Q: The target is an ABM domain-containing protein from Streptomyces: MESVVVISTLRLREDRADEARKVIESLVARTHEDAGCLTFAAHEDAADPLTMVLVERWASQQAVDEHSQAPYLAEAMGRVGELLAAEPEIRFLNPLGYGTADKATLR

The starting design is a 94-residue minibinder: MSNIEKLVEEARGHLTEEEAAEIERRLREIKRRGASDVALSELLYKIKFHLAALAYREELLEEFGGSPEEDERFRRRQLRRIRRNLRRAERLLD

Structure prediction before any mutation:
Amino acid sequence: MESVVVISTLRLREDRADEARKVIESLVARTHEDAGCLTFAAHEDAADPLTMVLVERWASQQAVDEHSQAPYLAEAMGRVGELLAAEPEIRFLNPLGYGTADKATLR
Amino acid sequence: MSNIEKLVEEARGHLTEEEAAEIERRLREIKRRGASDVALSELLYKIKFHLAALAYREELLEEFGGSPEEDERFRRRQLRRIRRNLRRAERLLD
């Protein structure tokens, strides 16, 4: 019932950034096939093209669990591990529900 | 958690028997004590990231190449980060 929000920050190595972007682009495409995926969107920091932020929303904790156990995710994590300058930063967030649902819910 | 245990098994080829046993033991205790902690989930996700990097290592070597020295530096880096995140998880449970 309650959606789960995840924010991931990836620091790309300068000499491997194009490769990392391709891996993440493929991961985004595959993840969008999952029925429980409501949002899975890659963003580039406006001031730093080597910082990528993934904004995710999942229909339920079960949907997150299924994604986290998927072979396609494990493969993407393995591939990107050589391509990042630092360990990913990951935050699991609970929506607070302030305001109106249309404007408070990530698309 | 079942996925993380599977990843340890898949990463065994890049861990000594002692290293693998250490990681499995510490994860089992963390799972027993902290099954529903969200902050713990973040740390476990990071541990999965580094285990996946080890588990898929041979496929990456075929694509990217590497010397024995680069391979050992890669392995040590993943192990160091796994241990760091295990330590952080254990501190959350104290």

How does it sit on the target?

A: Every structure and binding outcome here is computed, not measured. The binder's third helix supplies most of the interface. Its Y45, F49 and A52 cover a largely hydrophobic patch around target M77, while its E42 hydrogen-bonds to the backbone of target F92 and its K48 to target S68. From the fourth helix, R84 and N85 engage target E87.

Q: That is our baseline. What happens to binding when the binder carries K48D/F64M?

A: It is predicted to stay about level, so the baseline stands. The short aspartate gives up lysine's hydrogen bonds to target S68 and only grazes target M77. At position 64, further along the third helix, either side chain merely brushes target R16 and E19.

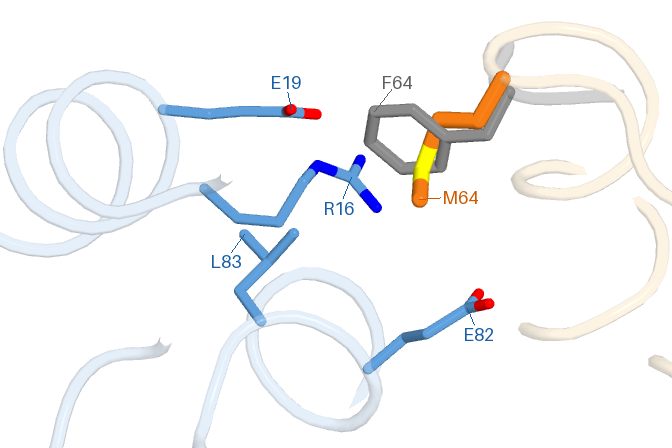
F64M near target R16, E19, E82 and L83, with the old side chain gray, the new one orange and target residues blue. Only one of the repeated predictions is pictured each time, with dashes for its possible hydrogen bonds; the text follows the consensus of the predictions, so the two can differ.

Q: Which direction does binding move with F64K?

A: Hardly anywhere in the prediction, and the substitution is dropped. Where phenylalanine made only glancing contact, lysine forms a salt bridge with target E19 but also approaches the positive target R16. Attraction and repulsion may cancel.

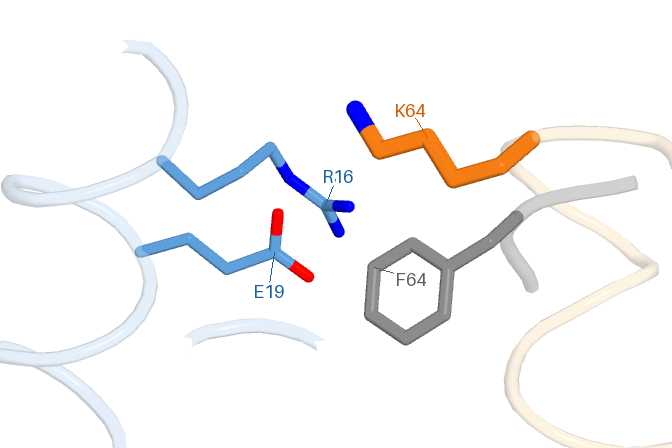
F64K beside target R16 and E19.

Q: True or false: with S2T/K46F, the binder no longer binds as well as the baseline.

A: True, predicted binding is far worse, and both are discarded. Binder S2 has no stable contact, whereas K46 lies against target E87. The variant has no reliable pose. An aromatic ring may suit that acidic neighbor poorly, but the two substitutions cannot be separated.

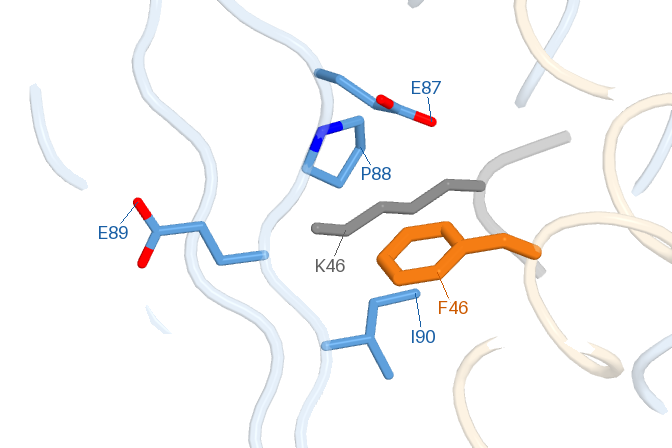
K46F with target E87, P88, E89 and I90.

Q: Does F49M/A53I improve complementarity at the interface?

A: No, computed binding is about unchanged, and neither is kept. Methionine retains target M77 and reaches I90, but loses the ring's packing on target V80, G81, L84 and P88. Alanine only skimmed target G78, while isoleucine rests on target M77. The pose shifts, apparently trading one set of contacts for another.

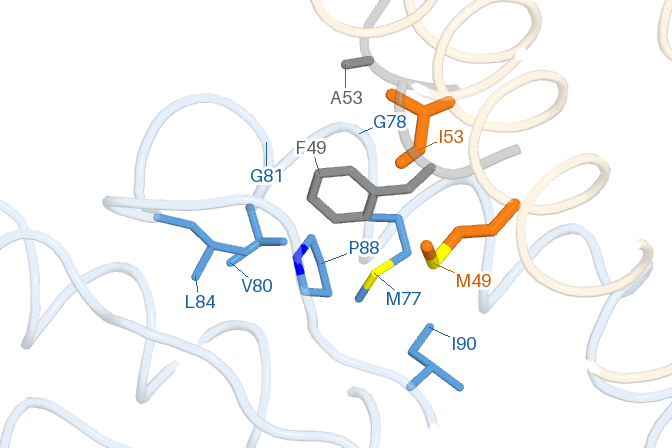
F49M/A53I among target M77, G78, V80, G81, L84, P88 and I90.

Q: Is N85P worth making?

A: Probably, yes. A large gain in binding is predicted, and this becomes the baseline. Proline, in the fourth helix, loses asparagine's hydrogen bond to target E87 and makes no lasting contact. Elsewhere, binder N3 gains hydrogen bonds to target D65 and Q69, and binder K6 to Q69, while binder K48 loses its bond to the backbone of target S68. Proline disrupts helices and may reseat the binder, but its own contacts do not explain the gain.

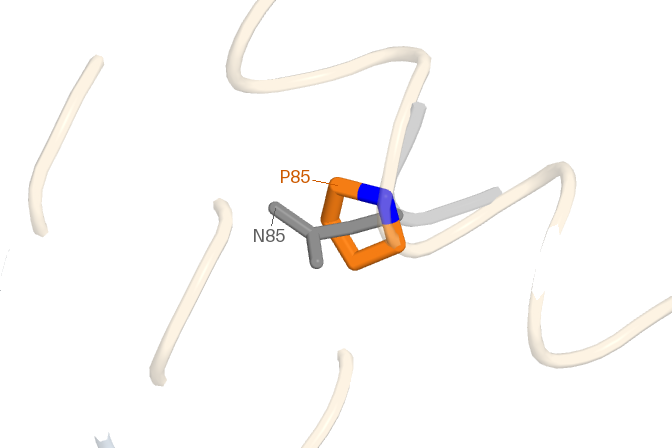
N85P, with the old binder laid onto the new pose and no target residue near enough to draw.

Q: Assume Y45V is introduced. Is binding predicted to drop?

A: No, it is predicted to stay level, and tyrosine remains. Valine still meets target S68, I90 and F92, though it no longer reaches target L73 and M77. A smaller hydrophobic side chain seems sufficient here.

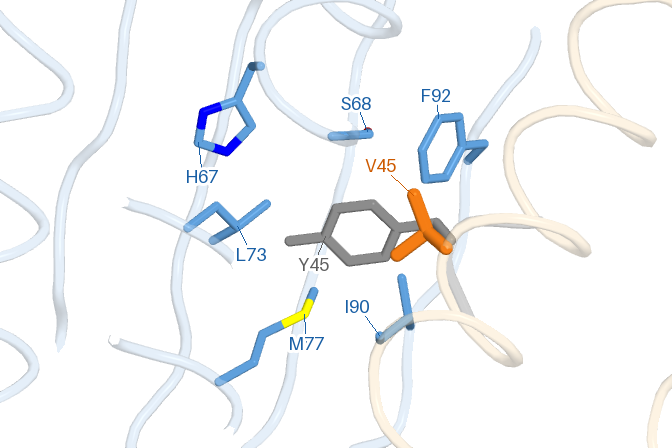
Y45V with target H67, S68, L73, M77, I90 and F92.

Q: What happens to binding with F74N?

A: Modelled binding holds steady, so the baseline does too. This fourth-helix phenylalanine only brushes target E82, and asparagine makes no regular contact, so there is probably little to lose.

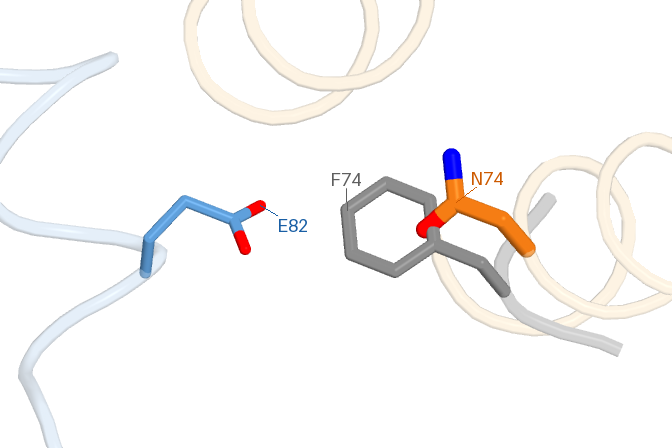
F74N near target E82.

Q: Which way does N3R move binding?

A: The prediction stays flat, and asparagine is retained. In the first helix, hydrogen bonds to target D65 and Q69 give way to packing and a salt bridge with D65, seemingly an even exchange.

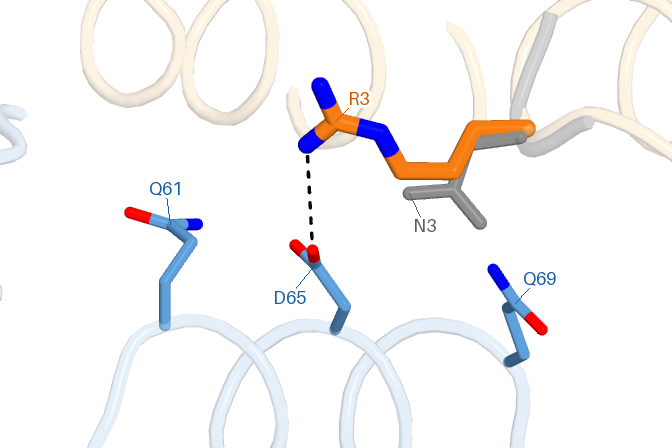
N3R with target Q61, D65 and Q69.

Q: True or false: S41G/K48R binds less well than the baseline.

A: False, it is predicted to bind better, and both substitutions carry forward. Glycine surrenders serine's hydrogen bonds to target Q61 and D65 and its packing on target F92. Arginine lies along target S68 and Q69, where lysine lay against target M77. Binder V38 also reaches target V4, although binder R57 loses its salt bridge with target E82. Removing the serine side chain may allow a closer fit, but this step isolates neither substitution.

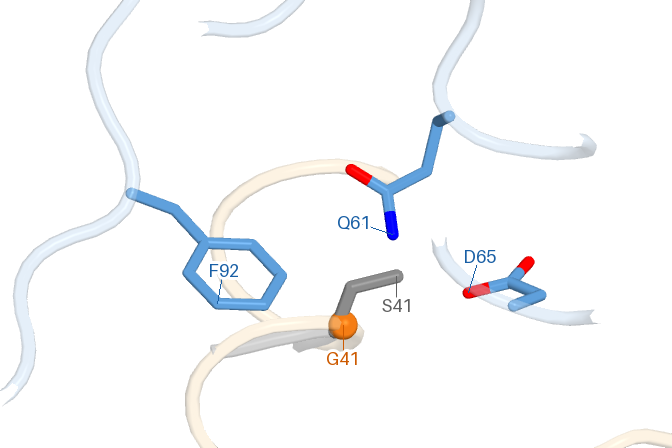
S41G facing target Q61, D65 and F92.

Q: Does E59K make the interface more complementary?

A: Yes, predicted binding improves, giving a new baseline. The third-helix glutamate had no persistent contact, and lysine lightly touches target E75. The salt bridge from binder R57 to target E82 also returns. A positive charge plausibly suits this acidic neighborhood better.

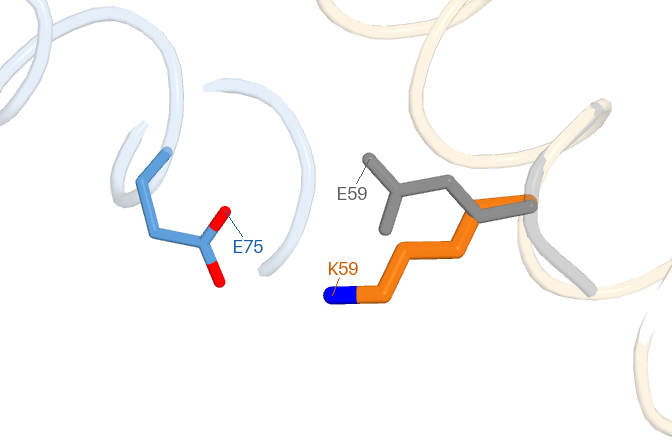
E59K near target E75.

Q: What about L60M/R81A? Is it worth it?

A: Not for binding, as no change is expected, and the pair is set aside. Methionine loses leucine's packing on target E82, and alanine scarcely reaches target E87, where arginine rested. Binder H50 now packs against that glutamate, perhaps compensating.

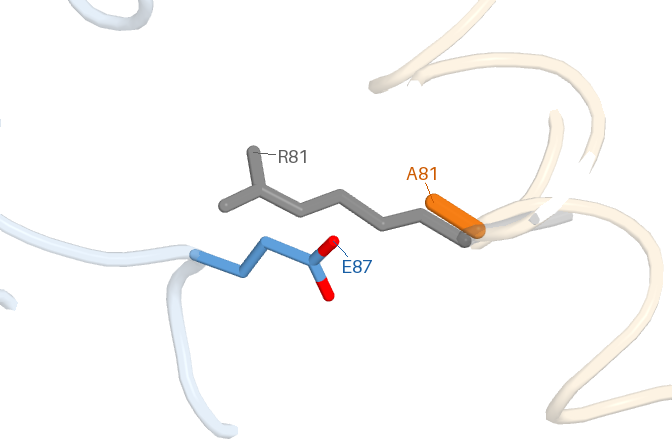
R81A beside target E87.

Q: Suppose the binder takes R48A. Does predicted binding drop?

A: Yes, it is predicted to drop sharply, so arginine stays. Alanine loses the hydrogen bond to the backbone of target S68 and the packing on target S68 and Q69, leaving a faint touch on target M77. Binder N3 also rearranges its hydrogen bonds. In this baseline, a methyl group seems too short to hold that part of the interface.

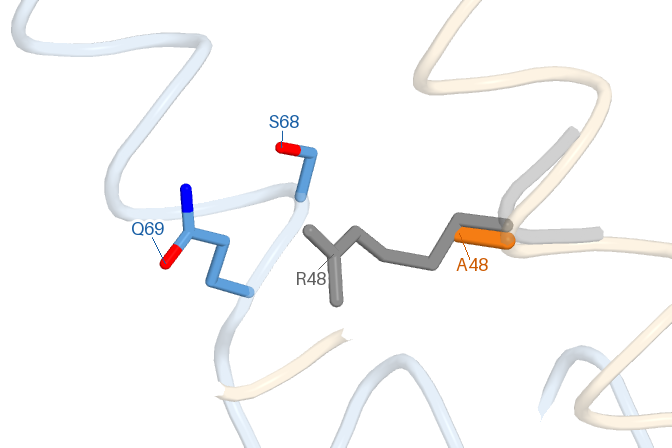
R48A with target S68 and Q69.

Q: What happens to binding when the binder carries E69D?

A: It is computed to stay level, and glutamate is kept. Neither acid at this fourth-helix position makes a stable contact with the target.

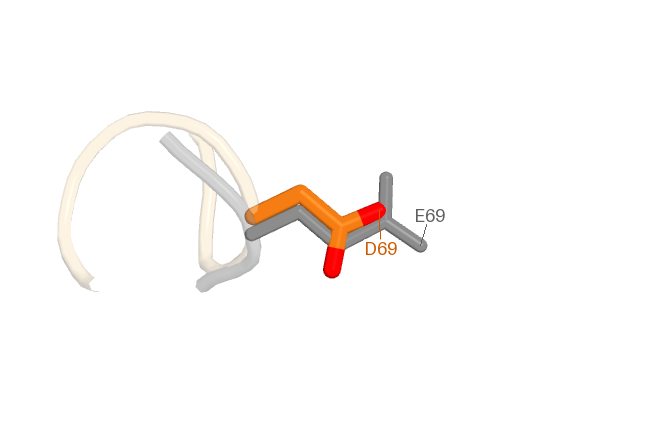
E69D, with no target residue close enough to draw.

Q: Which direction does binding take with K6G?

A: Neither up nor down in the prediction, so the baseline holds. This first-helix lysine now only grazes target Q69, and losing that touch to glycine appears to cost little.

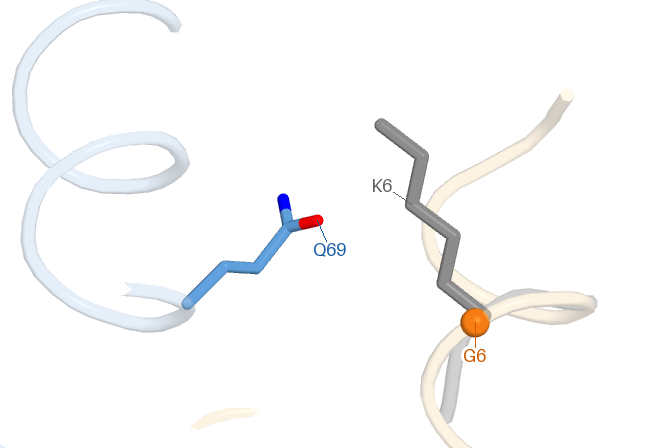
K6G near target Q69.

Q: True or false: G13K/R48L falls short of the baseline.

A: False, it is predicted to bind about as well, though it is not adopted. Binder position 13 has no steady contact either way. Leucine loses arginine's hydrogen bond and its contact with target Q69, yet still packs against target S68. Set beside R48A, this suggests that reaching S68 matters more than charge. That need seems to depend on context, since the starting design tolerates K48D/F64M.

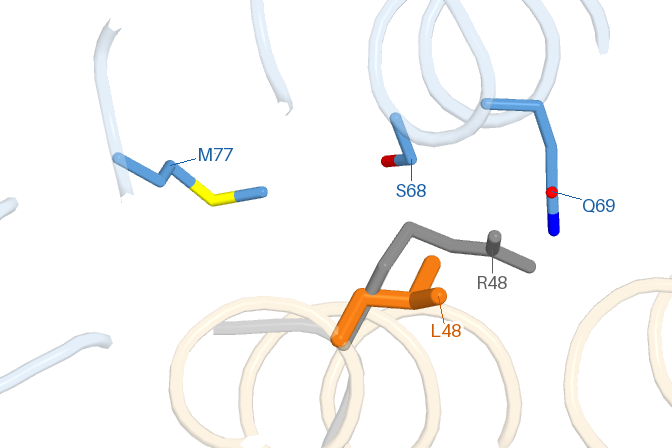
R48L with target S68, Q69 and M77.

Q: Does Y45K/Y56F improve the fit?

A: No, predicted binding worsens greatly, and the pair is rejected. Binder Y45 covers target S68, L73, M77, I90 and F92, while binder Y56 lies on target G78, R79 and E82. The variant cannot be placed with confidence. Since valine is tolerated at 45, burying a charge there is a plausible cause, but Y56F may contribute.

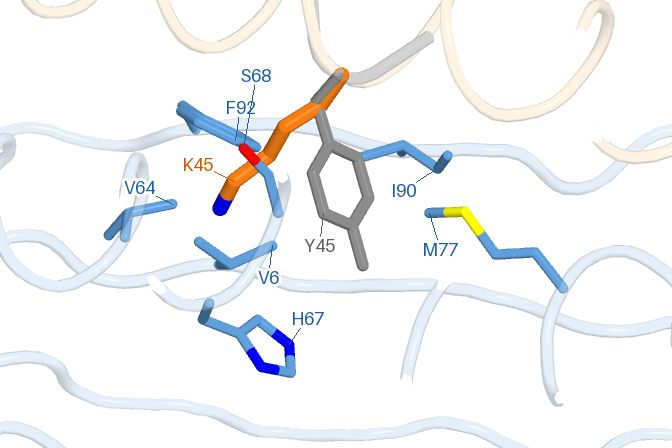
Y45K, laid onto the earlier design's pose, amid target V6, V64, H67, S68, M77, I90 and F92.

Q: Would F49W be worthwhile?

A: Not for binding, which is expected to stay the same, so phenylalanine remains. Tryptophan keeps target M77 and P88, loses G81, and adds L10, V80 and I90. Meanwhile binder Y45 loses target L73 and binder A52 loses target A74, so the bulkier ring may gain at its neighbors' expense.

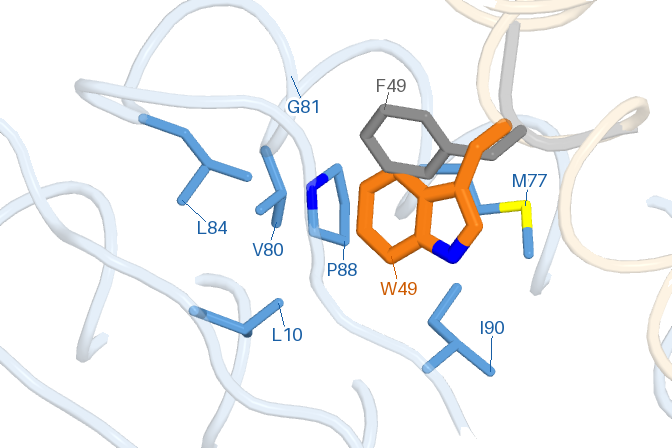
F49W among target L10, M77, V80, G81, L84, P88 and I90.

Q: Assume D37S/L60M is introduced. Is binding predicted to fall?

A: No, it is predicted to hold level, and neither is kept. Serine, like aspartate, just skims target Q61. Methinine-for-leucine at 60 again gives up the packing on target E82, with no evident cost.

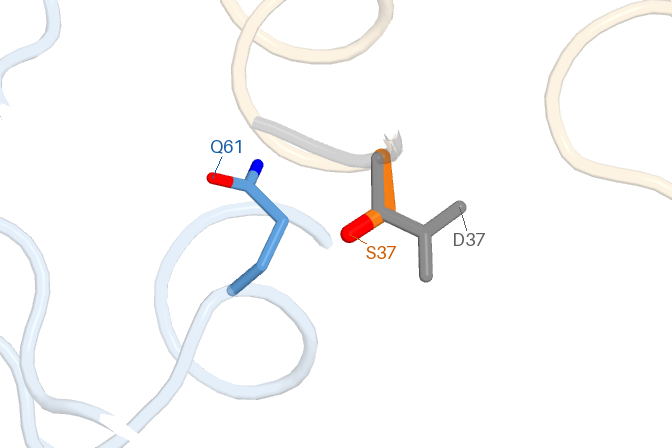
D37S near target Q61.

Q: Which design is best overall?

A: The one carrying S41G/K48R/E59K/N85P, with a confidently modelled interface and far better predicted binding than the start: MSNIEKLVEEARGHLTEEEAAEIERRLREIKRRGASDVALGELLYKIRFHLAALAYREKLLEEFGGSPEEDERFRRRQLRRIRRPLRRAERLLD

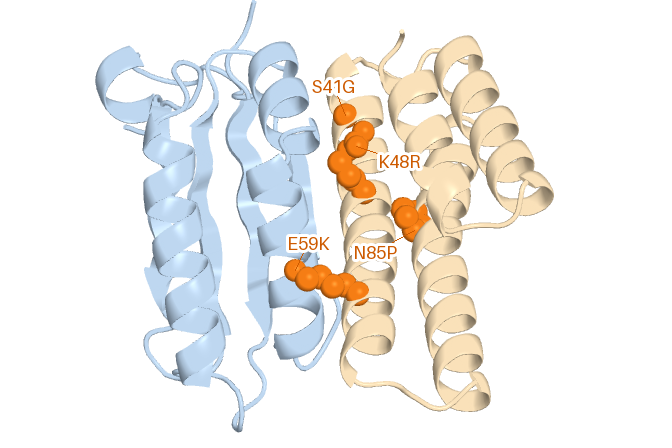
The final complex, with the target pale blue, the binder pale orange and side chains that differ from the start as orange spheres.

Q: What does this target want from a binder?

A: The predictions favor a helix that lays hydrophobic side chains at binder positions 45, 49 and 52 across the patch around target M77, with some freedom of size at 45 and 49. Binder E42 and K46 hydrogen-bond to the strand backbone at target F92 and I90. In the final setting, binder position 48 needs enough length to reach target S68, as arginine and leucine have.

They also favor positive charges at binder 57, 59 and 84, facing target E82, E75 and E87 respectively, along with proline at 85 and glycine at 41 paired with arginine at 48. They argue against alanine at 48 and, less certainly because each comes with a second substitution, against lysine at 45 and phenylalanine at 46.